# Tuning a minibinder for an iron-sulphur cluster biosynthesis protein

The target was an iron-sulphur cluster biosynthesis protein from Thermoactinomycetaceae, or possibly one domain of it.

Target sequence: MEVYVTAEAKRVLLKKKPDSEAVLRVASMDEGCGCSADVWFEMNWDLPQETDVRFPAGEGLIVAVDPRSIPAFAPEVIVDYEKERGTFVLKNKNQIFLNHIYI

Starting binder: SPEYERRLREARRFERENDLQSLANFLVHIGSSEFLRLLYKELPDLAIRVFRRYRRRFKRKGFREIVEEVLAEEQ

Modelled complex:
């Protein structure tokens, strides 16, 4: 699995980063039955967890993913930024996981 | 307040886009029970739809009381 943070997204994220210890958490969640269509995605600043898979994005920015979320995003997730709305996008080549994200 | 008016305007935009997942993320990001109550007051159908669809997410983020109150009144 790879994580790509676009140059514009990185610039904005670094300005918003709350402190040096914060990680950018990217997660997928469901109701746990495996048959639910009620999957949702999240992206926000969080405290690092021992169990995180960490993806360095440069300049101290780390994207953290819970191992249980990796199958939802593999093989690649992209963190992008939409300047006109001032929001982030979480996507891959084929789909948008979460649009219009406020951090 | 001007801030709450701006937030309501964004909520209406999400409604027009039919994008409840993004709306739920926006509301959780704000982190304000006061604003969630205002959303229910001003846009009750939208509030009910987003709270019902994502009730576990809102409860997990500390909004159990407002979500349960709103959904009970809808019945």
């Amino acid at each position: 699995m790879e994580v790509y943070v676009t140059a514009e997204a990185k610039r904005v994220l670094l300005k918003k980063k709350p402190d040096s210890e914060a990680v950018l958490r990217v997660a997928s969640m469901d109701e746990g039955c495996g048959c639910s269509a009620d999957v949702w995605f999240e992206m926000n600043w969080d405290l690092p967890q021992e169990t995180d898979v960490r993806f360095p994005a440069g300049e101290g920015l780390i994207v953290a993913v819970d191992p249980r979320s990796i199958p939802a995003f593999a093989p690649e997730v992209i963190v992008d930024y939409e300047k006109e709305r001032g929001t982030f996008v979480l996507k891959n080549k084929n789909q948008i996981f979460l649009n219009h994200i406020y951090i | 307040s001007p801030e709450y008016e701006r937030r309501l305007r964004e909520a209406r935009r999400f409604e027009r886009e039919n994008d409840l997942q993004s709306l739920a993320n926006f509301l959780v990001h704000i982190g304000s029970s006061e604003f969630l109550r205002l959303l229910y007051k001003e846009l009750p159908d939208l509030a009910i739809r987003v709270f019902r669809r994502y009730r576990r997410r809102f409860k997990r983020k500390g909004f159990r009381e407002i979500v349960e109150e709103v959904l009970a009144e809808e019945q």

Every structure and effect on binding described here came from computation, not from an experiment.

## Around the target's Arg85, Tyr102 and Trp40

Trial 1 made two binder substitutions, Glu10Met and Arg57Trp. In helix 1, Glu10 had formed a salt bridge with target Arg85 and a hydrogen bond with target Tyr102; in helix 4, Arg57 had rested against target Trp40. The variant was predicted to bind much more weakly than the starting baseline and could not be placed reliably. Losing the glutamate's polar contacts may have contributed.

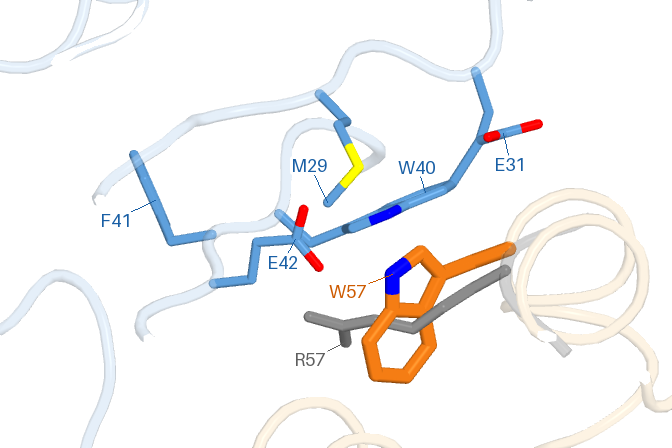
Arg57Trp near target Glu31 and Trp40, with the old side chain gray, the new one orange and target residues blue. Dashes in these pictures mark polar contacts in a single prediction; the discussion ignores those that don't recur across predictions.

Trial 2 combined Ser22Thr, Phe26Tyr and His29Ile in helix 2. The serine had hydrogen-bonded to the backbone of target Asn99, the phenylalanine had leaned on target Tyr102, and the histidine had grazed target Asn44 and Tyr102. Predicted binding was much weaker, with no dependable structure to show which change mattered.

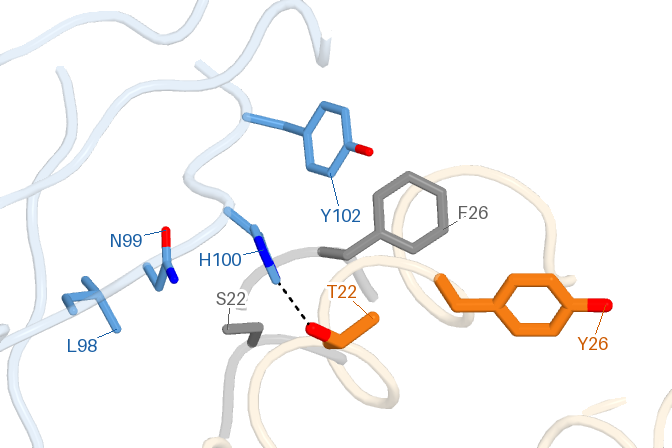
Ser22Thr and Phe26Tyr beside target Asn99, His100 and Tyr102.

In trial 3, Phe14Glu replaced a helix 1 ring that lay against target His100. The design was predicted to bind much more weakly, and its position became uncertain. A charged carboxylate was probably a poor replacement for a broad aromatic surface.

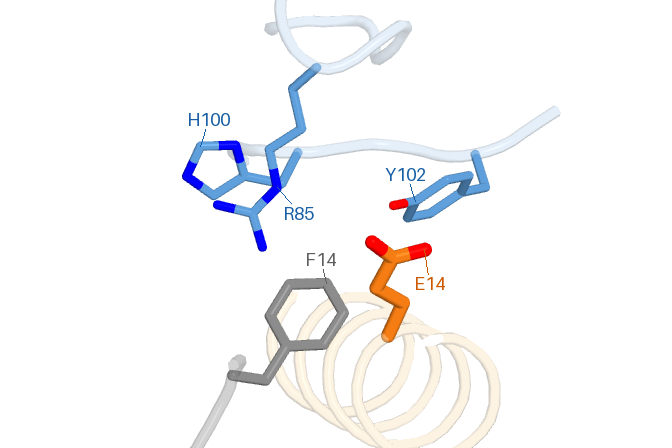
Phe14Glu overlaid on the baseline pose, near target Arg85, His100 and Tyr102.

Trial 4 paired Glu10Ile with Phe14Trp, changing the glutamate that held target Arg85 and Tyr102 and the ring beside target His100. Modelled binding weakened sharply, leaving no trustworthy arrangement. Isoleucine cannot form a salt bridge, and tryptophan may have been too bulky, but neither was tested alone.

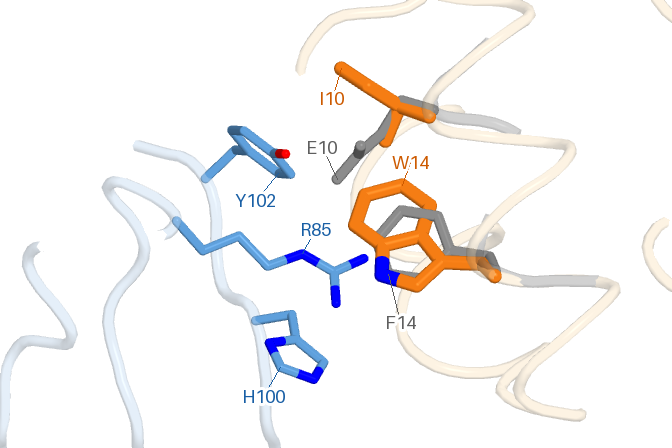
Glu10Ile and Phe14Trp overlaid on the baseline pose, near target Arg85, His100 and Tyr102.

Trial 5 made Arg56Tyr in helix 4, where the arginine had only brushed target Glu31. This variant was expected to bind more weakly, and its placement was unclear. Positive charge near that acidic loop may have helped even without close contact.

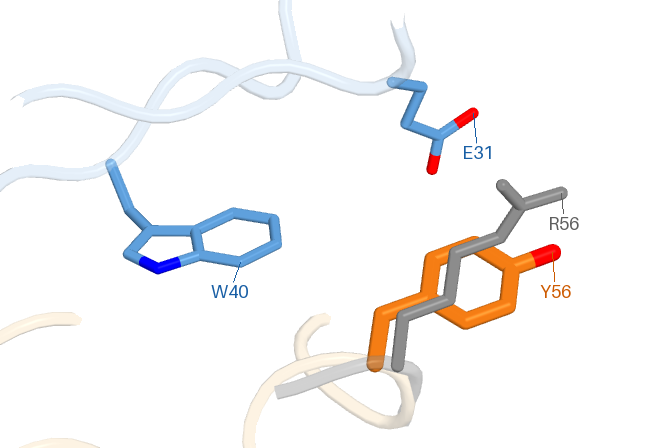
Arg56Tyr overlaid on the baseline pose, near target Glu31 and Trp40.

Trial 6 tested Arg13Lys in helix 1, where the arginine lay against target Arg85 despite their like charges. The prediction was much weaker binding, without a well-defined complex. Lysine kept the charge, so arginine's flat guanidinium group, which can stack on another, may have been what mattered.

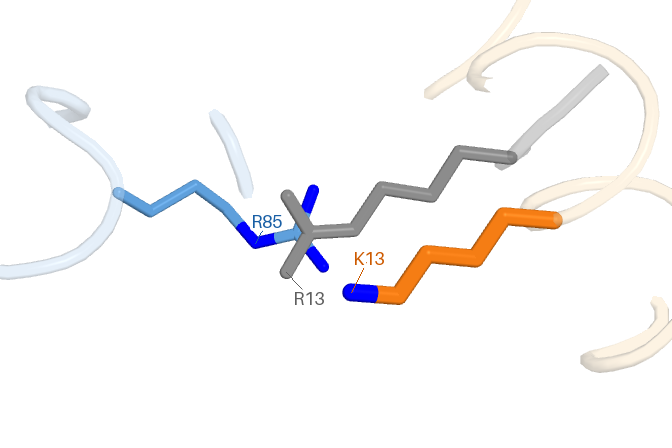
Arg13Lys beside target Arg85.

## The target's Trp40 strand and neighbouring loops

Trial 7 brought together Phe14Tyr and Asn25His. The phenylalanine had contacted target His100, while the helix 2 asparagine had touched target Leu98 and hydrogen-bonded to the backbone of target Phe41. The pair was predicted to bind more tightly and became the baseline.

Binder His25 kept the asparagine's contacts and reached target Trp40, while binder Tyr14 added packing and a hydrogen bond with target Tyr102. Binder Glu10 lost that same tyrosine, and binder Ser22 shifted its hydrogen bond from the backbone of target Asn99 to that of His100. Extra ring packing plausibly helped, though either substitution could have been responsible.

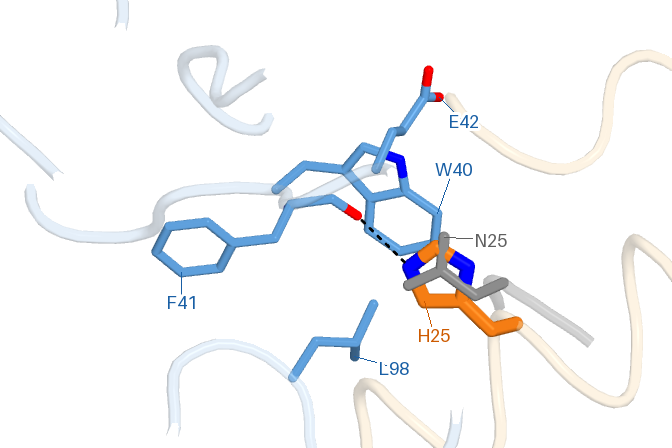
Asn25His among target Trp40, Phe41, Glu42 and Leu98.

Trial 8 introduced Arg57Val. In the new baseline, this arginine touched target Met29 and Trp40, hydrogen-bonded to the backbone of target Asp30 and formed a salt bridge with target Glu31. Binding was predicted to weaken. Valine retained only the Trp40 contact, and a new hydrogen bond from binder Tyr54 to target Asp38 apparently did not make up for its shorter reach.

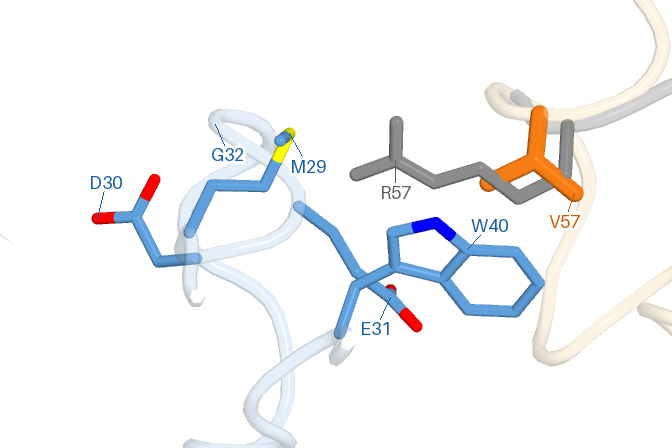
Arg57Val near target Met29, Asp30, Glu31 and Trp40.

Trial 9 made Val28Ile at a helix 2 position with no consistent target contact. The design was predicted to bind more tightly, and the substitution was carried forward. Longer by one carbon, isoleucine reached target Trp40, probably filling a small hydrophobic gap beside the ring.

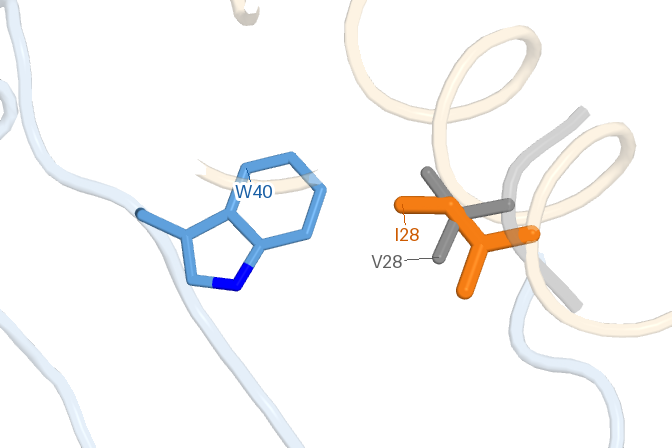
Val28Ile beside target Trp40.

Trial 10 combined Gln21Arg and Arg56Thr. The helix 2 glutamine had hydrogen-bonded to the target backbone at Val39 and Phe41 while nestling against target Trp40 and Leu98; the arginine had skimmed target Glu31 and Gly32. Computed binding fell steeply, and no reliable placement emerged. An arginine at position 21 may have been unable to reproduce glutamine's backbone bonds.

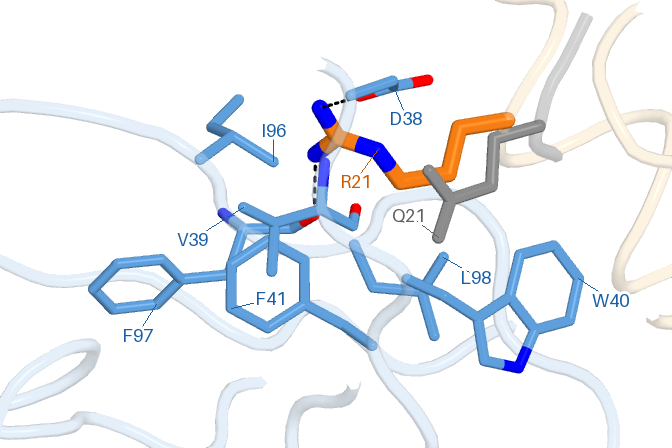
Gln21Arg near target Val39, Trp40, Phe41 and Leu98.

Trial 11 repeated Arg57Val on the updated baseline, where the arginine still engaged target Met29, Asp30, Glu31 and Trp40. Again the variant was predicted to bind more weakly. Valine touched target Glu31 and Trp40, and hydrogen bonds rearranged elsewhere, but it seemed too small to replace what arginine had supplied.

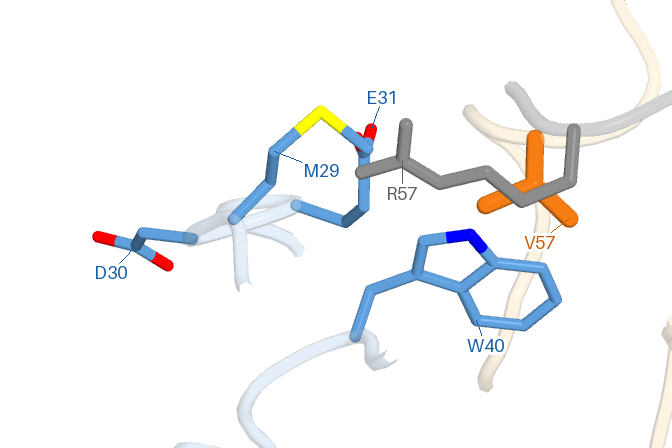
Arg57Val with target Met29, Asp30, Glu31 and Trp40.

Trial 12 made Gln21Arg, Ser22Tyr and Arg53Met. The glutamine had bonded to the target backbone at Val39 and Phe41, and the serine at His100, while the helix 4 arginine had lightly touched target Glu31 and Asp38. Much weaker binding was predicted, with the complex unresolved. Larger side chains may have crowded helix 2 away from the target backbone.

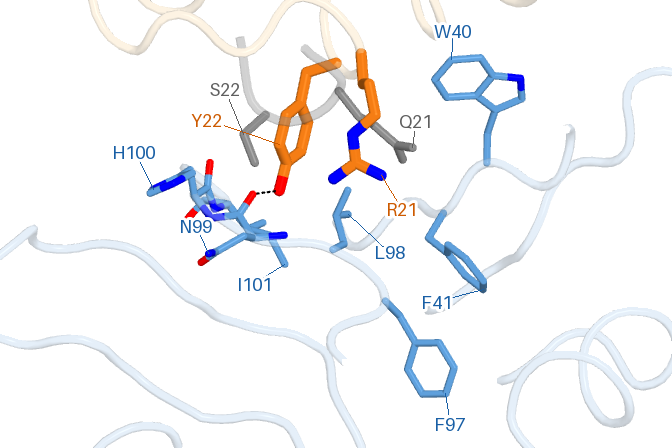
Gln21Arg and Ser22Tyr near target Trp40, Phe41, Leu98 and His100.

Trial 13 paired Asp19Gln, in a binder loop, with His29Tyr. The aspartate had made glancing contact with target Asn99 and His100, and the histidine with target Asn44 and Tyr102. The variant was predicted to bind much more weakly and had no convincing placement. Those faint contacts did not explain the loss.

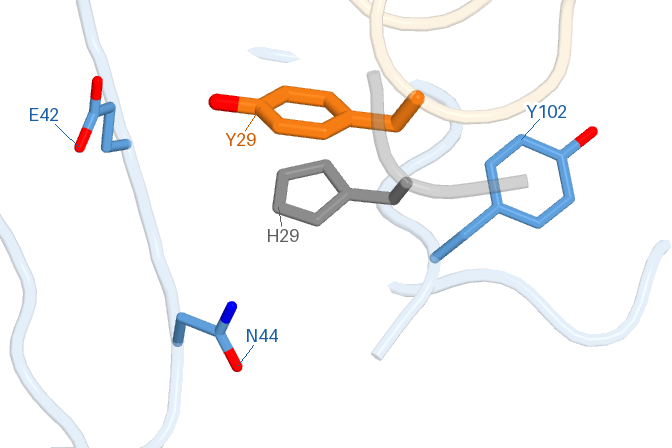
His29Tyr near target Glu42, Asn44 and Tyr102.

## The target's aromatic patches and charged edges

Trial 14 combined Tyr14Phe, Arg57Tyr and Lys59Glu. Binder Tyr14 had touched target Arg85 and His100 and hydrogen-bonded to target Tyr102. The arginine had engaged target Met29, Asp30, Glu31 and Trp40, whereas the helix 4 lysine had no lasting contact. This design was predicted to bind more tightly and became the baseline.

The restored Phe14 lay against target Arg85, His100 and Tyr102, and binder His29 also met that tyrosine. Binder Tyr57 contacted only target Trp40, and binder Glu59 found no steady partner. A tyrosine ring may have covered the tryptophan better than valine had, but the three contributions could not be separated.

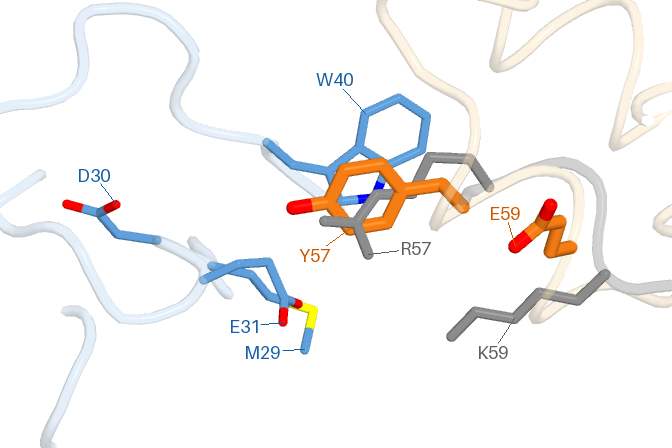
Arg57Tyr and Lys59Glu, shown with target Met29, Glu31 and Trp40.

Trial 15 made Glu10Lys, Phe14Ala and His25Asn. The glutamate and phenylalanine had together engaged target Arg85, His100 and Tyr102; the histidine had contacted target Trp40, Phe41, Glu42 and Leu98. Predicted binding dropped sharply, leaving the binder's position in doubt. Charge reversal beside target Arg85 and the removal of two rings were all plausible causes.

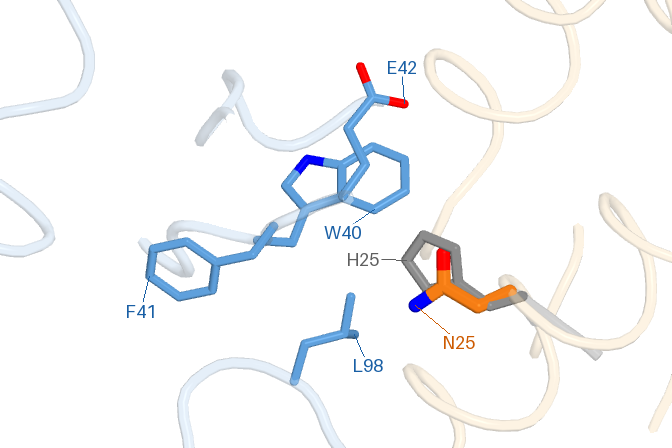
His25Asn among target Trp40, Phe41, Glu42 and Leu98.

In trial 16, Asp19Lys and Phe26Leu replaced an aspartate on the fringe of target Asn99 and His100 and a ring against target Tyr102. The design was expected to bind much more weakly. Leucine still touched the tyrosine, lysine made no stable contact, and binder Glu10 lost its salt bridge to target Arg85. The pair may have altered how the helices sat.

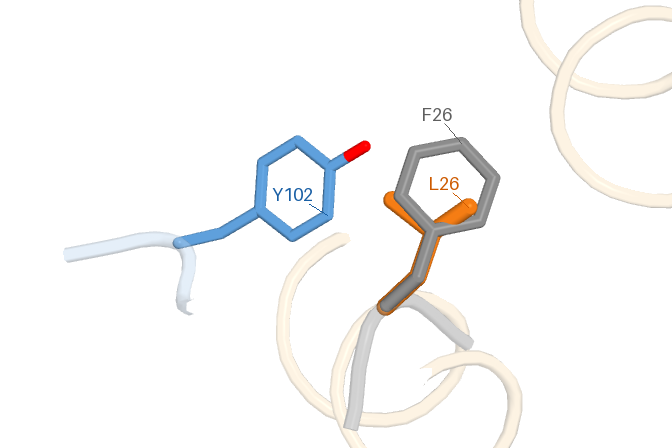
Phe26Leu beside target Tyr102.

Trial 17 tested Glu17Trp in helix 1 and Arg60Lys in helix 4, whose original residues formed salt bridges with target Arg85 and Glu31, respectively. Modelled binding was far weaker. Tryptophan met target His100, lysine just reached target Met29, and both bridges disappeared, as did that of binder Glu10. The new packing apparently could not replace the charge pairs.

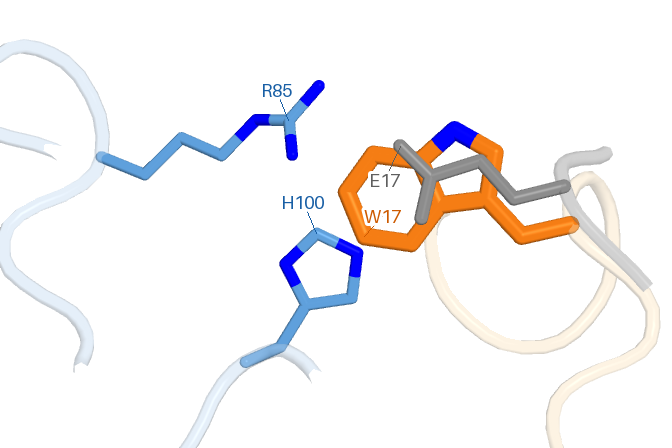
Glu17Trp near target Arg85 and His100.

Trial 18 combined Ser22Gly and His25Gln. The serine had bonded to the backbone of target His100, and the histidine to that of target Phe41 while touching target Trp40, Glu42 and Leu98. The variant was predicted to bind much more weakly. Glycine made little contact, the new glutamine bonded to target Asn99's backbone instead, and binder Gln21 lost both backbone bonds. New polar contacts elsewhere seemingly did not offset the loosening of helix 2.

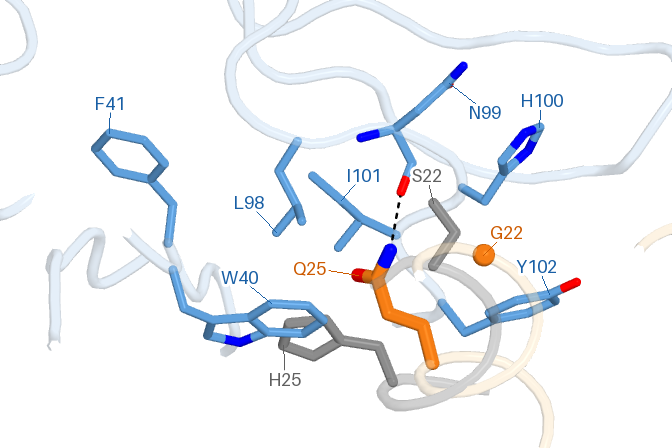
Ser22Gly and His25Gln near target Trp40, Phe41, Asn99 and His100.

Trial 19 made Arg53Trp and Arg60Tyr, replacing the salt-bridge partners of target Asp38 and Glu31. The prediction was far weaker binding. Tryptophan found no regular contact, tyrosine settled against target Met29, and binder Gln21 lost its hold on target Val39 and Trp40. These acidic loops probably favored positive partners at one or both positions.

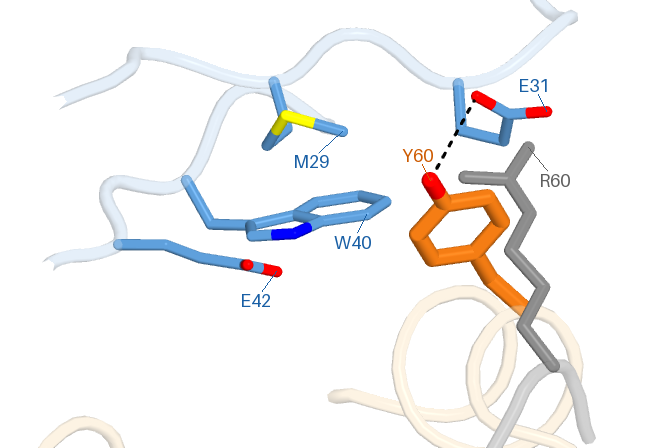
Arg60Tyr near target Met29, Glu31, Trp40 and Glu42.

## The whole interface

The best design came from trial 14 and was predicted to bind much more tightly than the start, with a confidently modelled interface. It carried Asn25His, Val28Ile, Arg57Tyr and Lys59Glu, while position 14 had returned to phenylalanine.

Final binder: SPEYERRLREARRFERENDLQSLAHFLIHIGSSEFLRLLYKELPDLAIRVFRRYRRYFERKGFREIVEEVLAEEQ

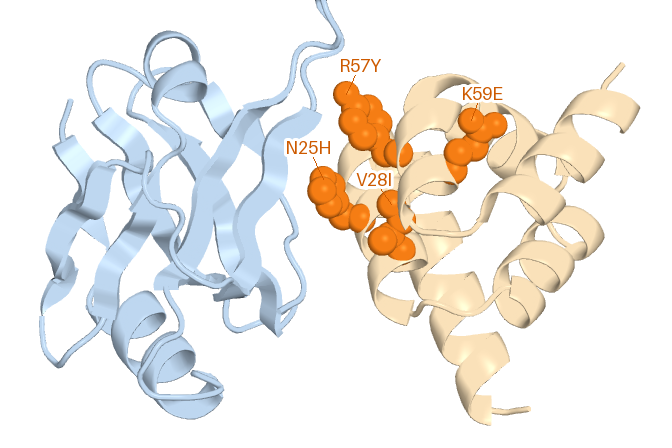
The final complex, with the target pale blue, the binder pale orange and side chains that differ from the start as orange spheres.

The predictions favored a binder that surrounded target Trp40 while hydrogen-bonding to the nearby backbone. On helix 2, that meant an amide at Gln21, a small hydroxyl at Ser22, a polar ring at His25 and enough hydrophobic reach at Ile28, the only gain isolated by a single substitution. Binder Tyr54 and Tyr57 added rings around the same tryptophan, while binder Phe14 and Phe26 covered the patch at target His100 and Tyr102.

At the edges, the predictions favored complementary charge: binder Glu10 and Glu17 for target Arg85, and binder Arg53, Arg56 and Arg60 for the loops bearing target Asp38 and Glu31. Single substitutions argued against lysine at binder position 13, glutamate at 14, tyrosine at 56 and valine at 57. Combined ones suggested, less firmly, avoiding larger residues at 21 and 22 and not trading the salt bridges at 10, 17, 53 and 60 for hydrophobic bulk.